Substitutions in a minibinder against a 3D domain-containing protein

The target is a 3D domain-containing protein from Phragmitibacter flavus.

Target sequence: MGRLVLGFCLIGWLTGCGRSLPPFEPPMQRAPFQQVRATAYTHSERDHWKYGRRSALGTPLRAGEMNSAAADWSRWPAGTVFRVMETGQLYQVDDYGWALSGTNTIDLYKPDRSQMNAWGVRRVNLQILHWGDPRESWRVLYPRREHKHVARMLKQMR

Starting binder sequence: QEFADMSMEEKVKELRKNLKQLKDNIPENVFKAFLKFLKEHLGEDSKEYKEVEKEAKKVYEDYKKRQ

All structures and binding effects described here come from computation rather than measurement.

Trial 1. The substitution is F to L at position 37, in the binder's second helix, where phenylalanine packs against target P32 and F33. It is computed to be strongly unfavorable. The variant cannot be placed reliably on the target, which suggests that leucine, although hydrophobic, is a poor replacement for the broad aromatic ring.

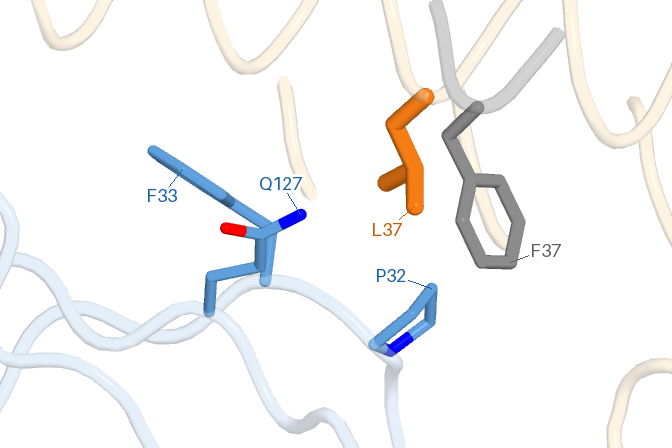
F to L at position 37 with target P32, F33 and Q127; in the close-ups, old side chains are gray, new ones orange and target residues blue. Only one of the repeated predictions is pictured each time, with dashes for its possible hydrogen bonds; some don't hold up in repeat predictions, and the text doesn't count them.

Trial 2. This trial combines L to R at position 22, N to E at 29, V to S at 30 and F to E at 37. In the parent sequence, L22 in the loop between the helices rests on target F33 and Q35, N29 hydrogen-bonds to the target M85 backbone, V30 contacts target M85 and N125, and F37 covers target P32 and F33. The set is computed to be highly unfavorable, and no dependable pose emerges. Replacing so much greasy surface with polar groups probably hurts, though no single substitution can be blamed.

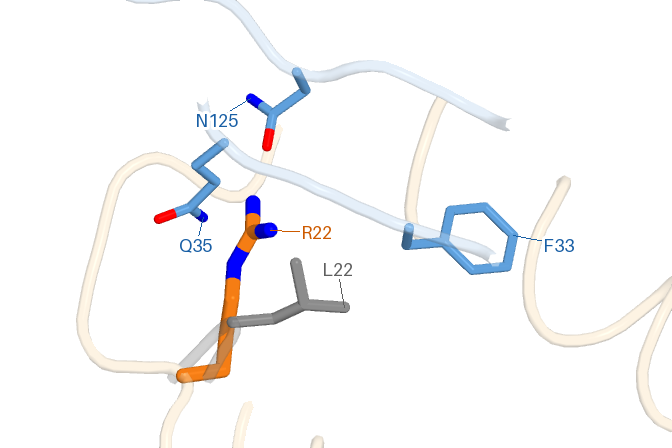
L to R at position 22, laid onto the parent's pose, with target F33, Q35 and N125.

Trial 3. The substitutions are L to A at position 22, N to H at 25, F to L at 34 and F to Y at 37. Binder L22, F34 and F37 all meet target F33, while the backbone of loop residue N25 hydrogen-bonds to target Q35. Together they are computed to be very unfavorable. The binding geometry becomes uncertain, perhaps because the packing around target F33 is altered from several sides at once.

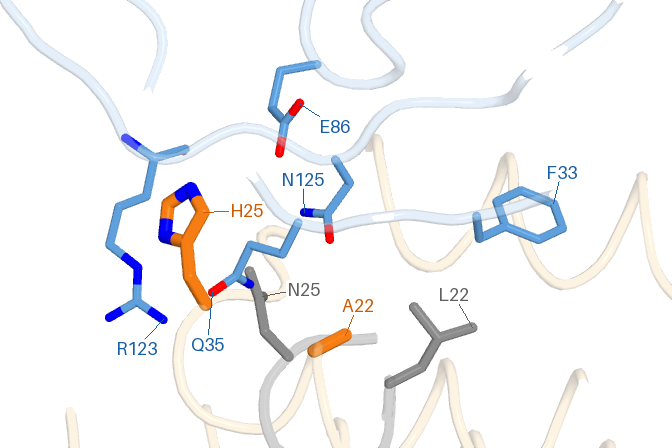
N to H at position 25 and L to A at 22, with target F33, Q35, E86, R123 and N125.

Trial 4. Binder D24, in the loop between the helices, has no consistent contact with the target. Changing D to Y at position 24 is computed to be favorable, and the variant becomes the parent sequence. The tyrosine also lacks a consistent contact in this model, so the contacts do not explain the gain.

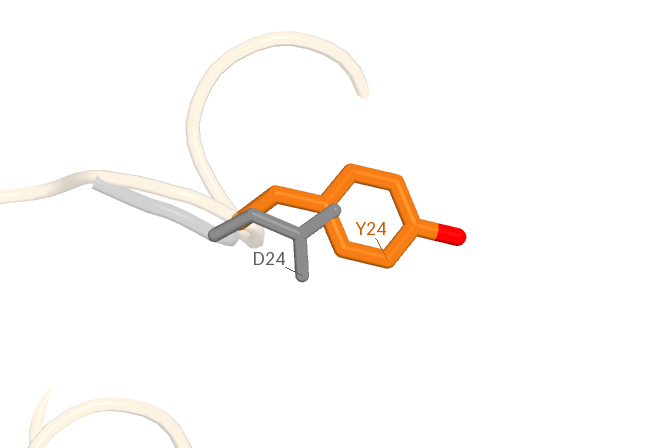
D to Y at position 24, with no target residue near enough to be drawn.

Trial 5. The new parent receives E to W at position 2, N to K at 18, L to A at 22 and N to I at 25. Near the binder's N terminus, E2 grazes target W131. N18, in the first helix, packs on target A31 and F33 and hydrogen-bonds to the F33 backbone, while L22 and N25 both engage target Q35. The combination is computed to be severely unfavorable, leaving no credible pose. Losing the N18 amide and shrinking L22 are plausible causes, but they cannot be separated here.

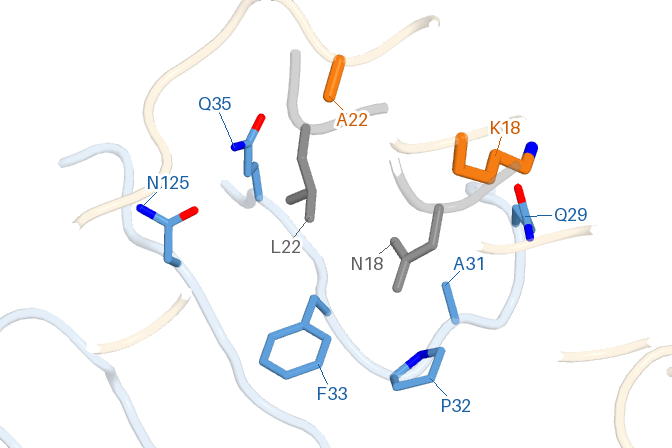
N to K at position 18 and L to A at 22, laid onto the parent's pose, with target Q29, A31, P32, F33, Q35 and N125.

Trial 6. Here the substitutions are N to Y at position 18, L to Q at 22, P to I at 27 and F to I at 37. Binder N18, L22 and F37 surround target F33, and loop residue P27 only brushes target N125. The result is computed to be strongly unfavorable, with no well-defined complex. Disruption around target F33 may be responsible, although removing proline could also loosen the loop.

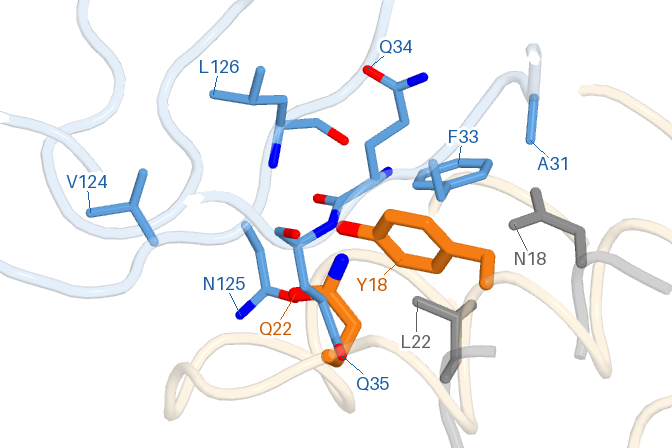
N to Y at position 18 and L to Q at 22, laid onto the parent's pose, with target A31, F33, Q34, Q35, V124, N125 and L126.

Trial 7. Changing F to Y at position 34 adds a hydroxyl to a second-helix ring that lies against target F33. This is computed to be highly unfavorable. Y34 keeps that contact and binder E2 gains a salt bridge to target R30, but binder L22 loses its packing on target Q35. The hydroxyl may crowd a nonpolar site or be buried without a partner.

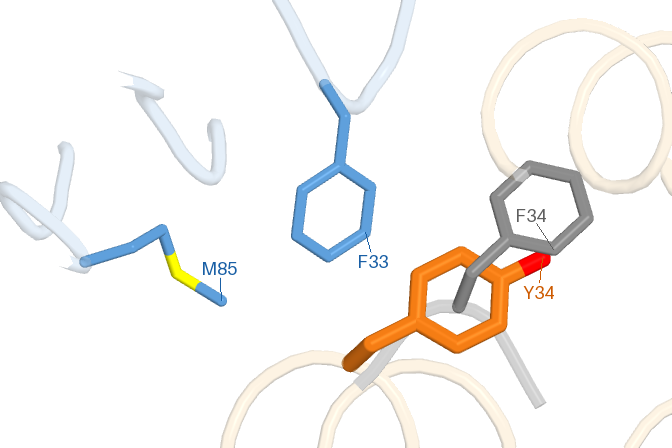
F to Y at position 34, with target F33 and M85.

Trial 8. Binder A33, in the second helix, sets its methyl group against target F33. The substitution A to N at position 33 is computed to be very unfavorable. No trustworthy pose remains, possibly because a larger, polar side chain fits badly so near the target's ring.

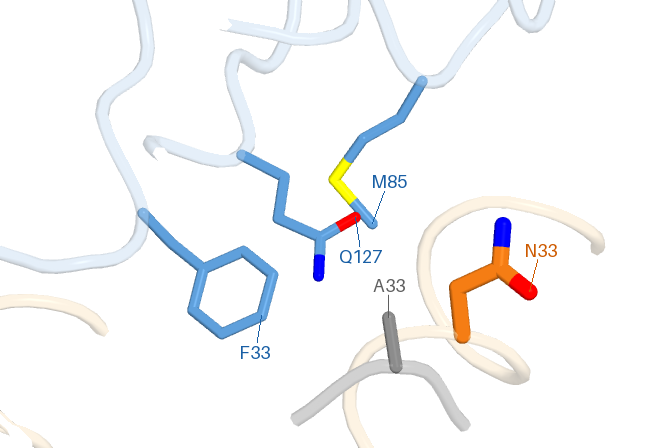
A to N at position 33, with target F33, M85 and Q127.

Trial 9. The only substitution is L to T at position 22, where leucine packs on target F33 and Q35. It too is computed to be strongly unfavorable, and the binder's placement becomes doubtful. Threonine is shorter and carries a hydroxyl, so this site probably needs a larger nonpolar group.

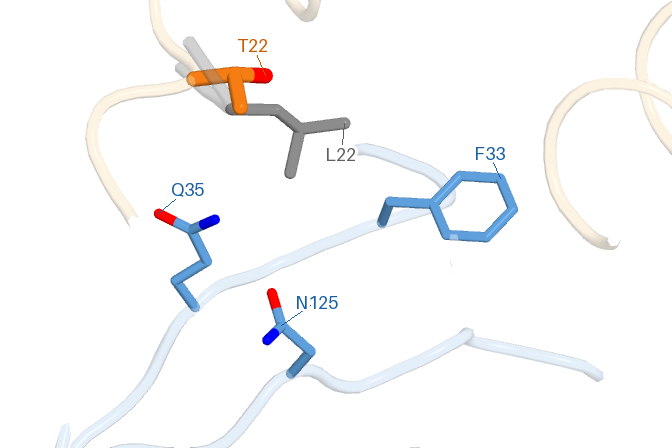
L to T at position 22, laid onto the parent's pose, with target F33, Q35 and N125.

Trial 10. This variant carries E to P at position 2, E to G at 14, L to Q at 22 and F to Q at 37. In the parent sequence, E2 skims target W131, first-helix E14 hydrogen-bonds to target Q29, and L22 and F37 flank target F33. The group is computed to be severely unfavorable. The binder adopts a different pose, with Q22 packing on target P32 and F33 and hydrogen-bonding to the F33 backbone, Q37 hydrogen-bonding to target R83, and neither P2 nor G14 holding a contact. The new polar bonds apparently fail to repay what is lost.

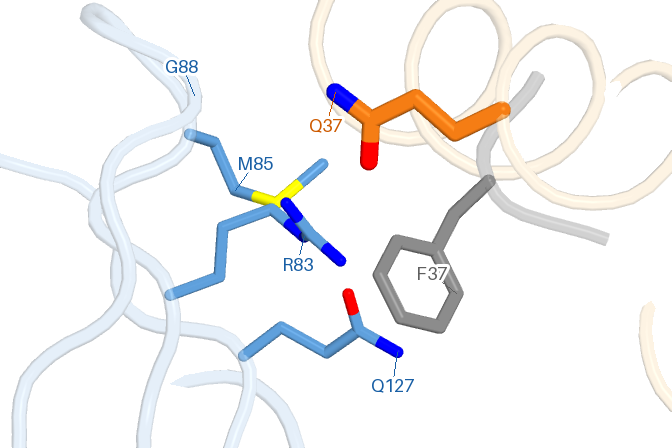
F to Q at position 37, with the old binder laid onto the new pose and target R83, M85, G88 and Q127 drawn.

Trial 11. F to L at position 37 returns, now in the parent carrying Y24, where F37 still covers target P32 and F33. Once again it is computed to be highly unfavorable. Leucine reaches both residues, but the pose shifts, suggesting that touching the same partners is not enough without the ring's size and flat shape.

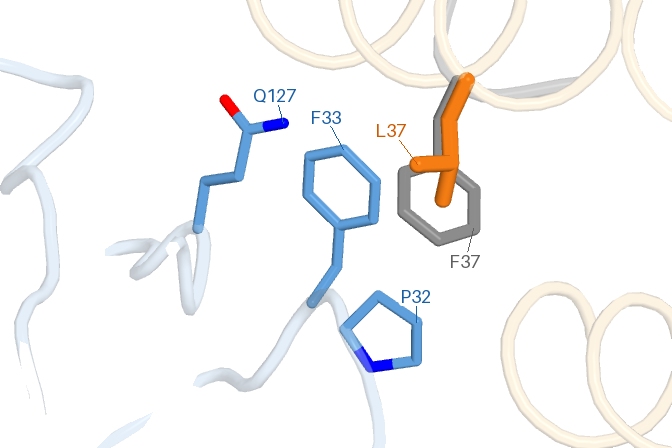
F to L at position 37 in the Y24 background, with target P32, F33 and Q127.

Trial 12. N to H at position 25 is tried alone, at a loop residue whose backbone hydrogen-bonds to target Q35. It is computed to be unfavorable, though less so than the preceding losses. H25 keeps that backbone bond and adds another to target N125, so the contacts offer no explanation for the decline.

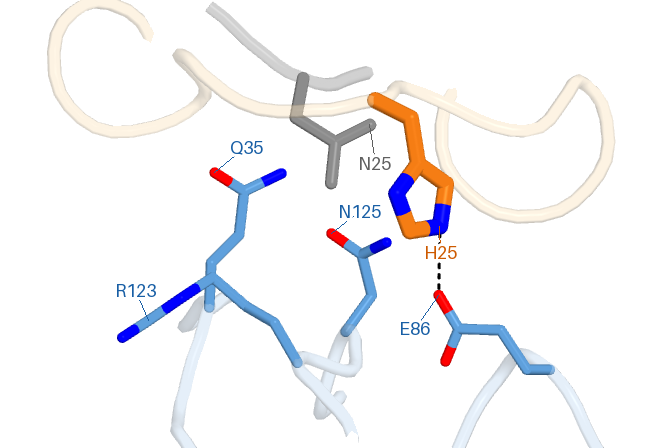
N to H at position 25, with target Q35, E86, R123 and N125.

Trial 13. The substitution N to M at position 18 replaces the residue that packs on target A31 and F33 and hydrogen-bonds to the F33 backbone. The change is computed to be strongly unfavorable and yields no reliable pose. Methionine, like the lysine and tyrosine tried earlier, lacks the short amide that probably anchors the binder to this strand.

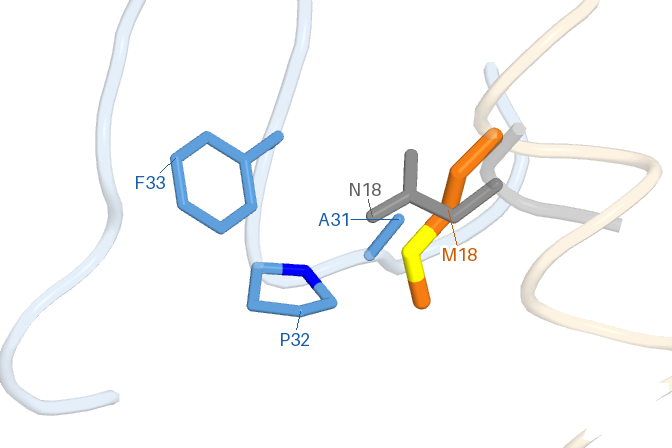
N to M at position 18, with target A31, P32 and F33.

Trial 14. Early in the second helix, binder N29 hydrogen-bonds to the backbone of target M85. Changing N to E at position 29 is computed to be very unfavorable. E29 makes only glancing contact with M85. Its carboxylate cannot donate a hydrogen bond, and its charge may sit poorly near target E86.

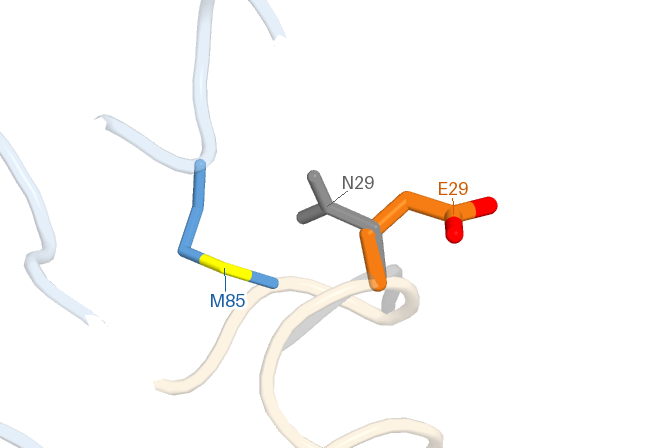
N to E at position 29, with target M85.

Trial 15. The substitutions are E to D at position 2, L to I at 22, N to K at 25 and F to V at 34. Beforehand, E2 grazes target W131, L22 packs on target F33 and Q35, the N25 backbone bonds to target Q35, and F34 meets target F33. The set is computed to be favorable and becomes the parent sequence. D2 packs on target H130 and hydrogen-bonds to it and to the W131 backbone. I22 retains target Q35, K25 only brushes it, and V34 contacts target F33 and M85. Binder F3 and N18 gain packing on target P32, as V30 does on target E86, while binder K17, N29 and A33 lose their contacts with target Q29, M85 and F33, respectively. N-terminal anchoring and nonpolar repacking may both help, but no substitution can be credited alone.

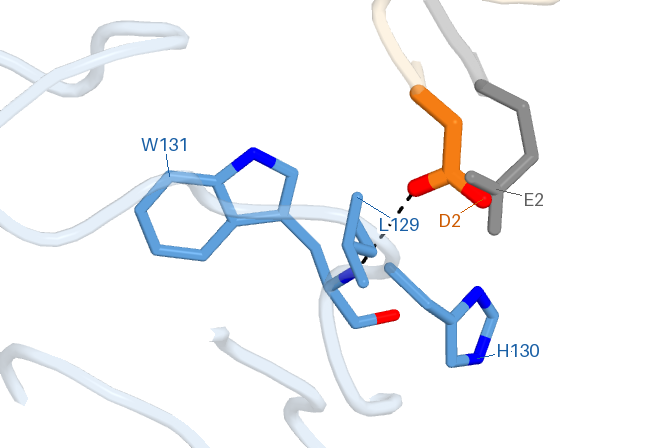
E to D at position 2, with the old binder laid onto the new pose and target L129, H130 and W131 drawn.

Trial 16. In this parent, first-helix E14 lightly touches target R30 and P32. The substitution E to Q at position 14 is computed to be strongly unfavorable, with no dependable pose. Such slight contacts hardly account for this, although the lost charge may have attracted target R30 or stabilized the binder's helix.

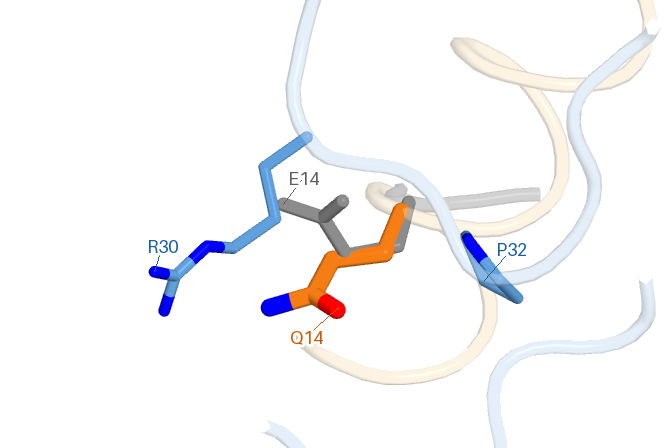
E to Q at position 14, laid onto the parent's pose, with target R30 and P32.

The best design is the variant from trial 15, which carries D2, I22, Y24, K25 and V34 and is computed to be far more favorable than the start.

Final binder sequence: QDFADMSMEEKVKELRKNLKQIKYKIPENVFKAVLKFLKEHLGEDSKEYKEVEKEAKKVYEDYKKRQ

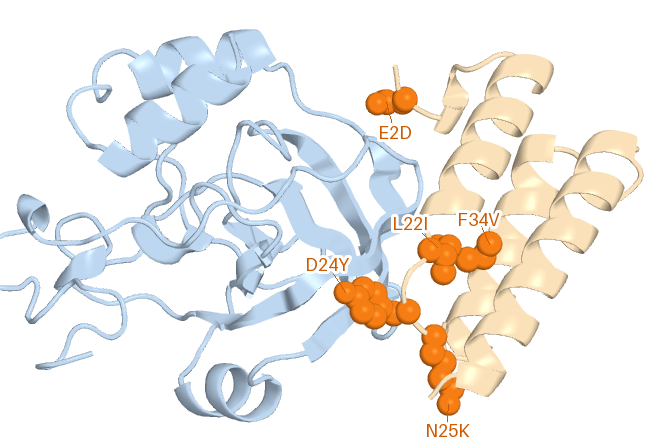
The whole final complex, with the target pale blue, the binder pale orange and side chains that differ from the start as orange spheres.

In this confidently predicted interface, the binder gathers around target P32, F33 and Q35. The predictions favor phenylalanine at binder position 37, against target F33 and Q127, and asparagine at 18, bonded to the target F33 backbone. They also favor nonpolar side chains at 22, 30 and 34, which cover target Q35, F33 and the area around M85. Tyrosine is preferred to aspartate at 24; in the final model it packs on target Q35 and R123, while its backbone and that of binder K23 hydrogen-bond to Q35. At the edges, binder Q21 bonds to target Q29, F3 packs on target P32, and D2 engages target H130 and W131, though D2, I22, K25 and V34 are supported only as a group.

The predictions favor keeping binder E14, N29 and the small A33. They argue against leucine at 37, replacing the amide at 18, histidine at 25, and polar groups at 22, 33 or 34, where nonpolar packing appears to matter more than added hydrogen-bonding capacity.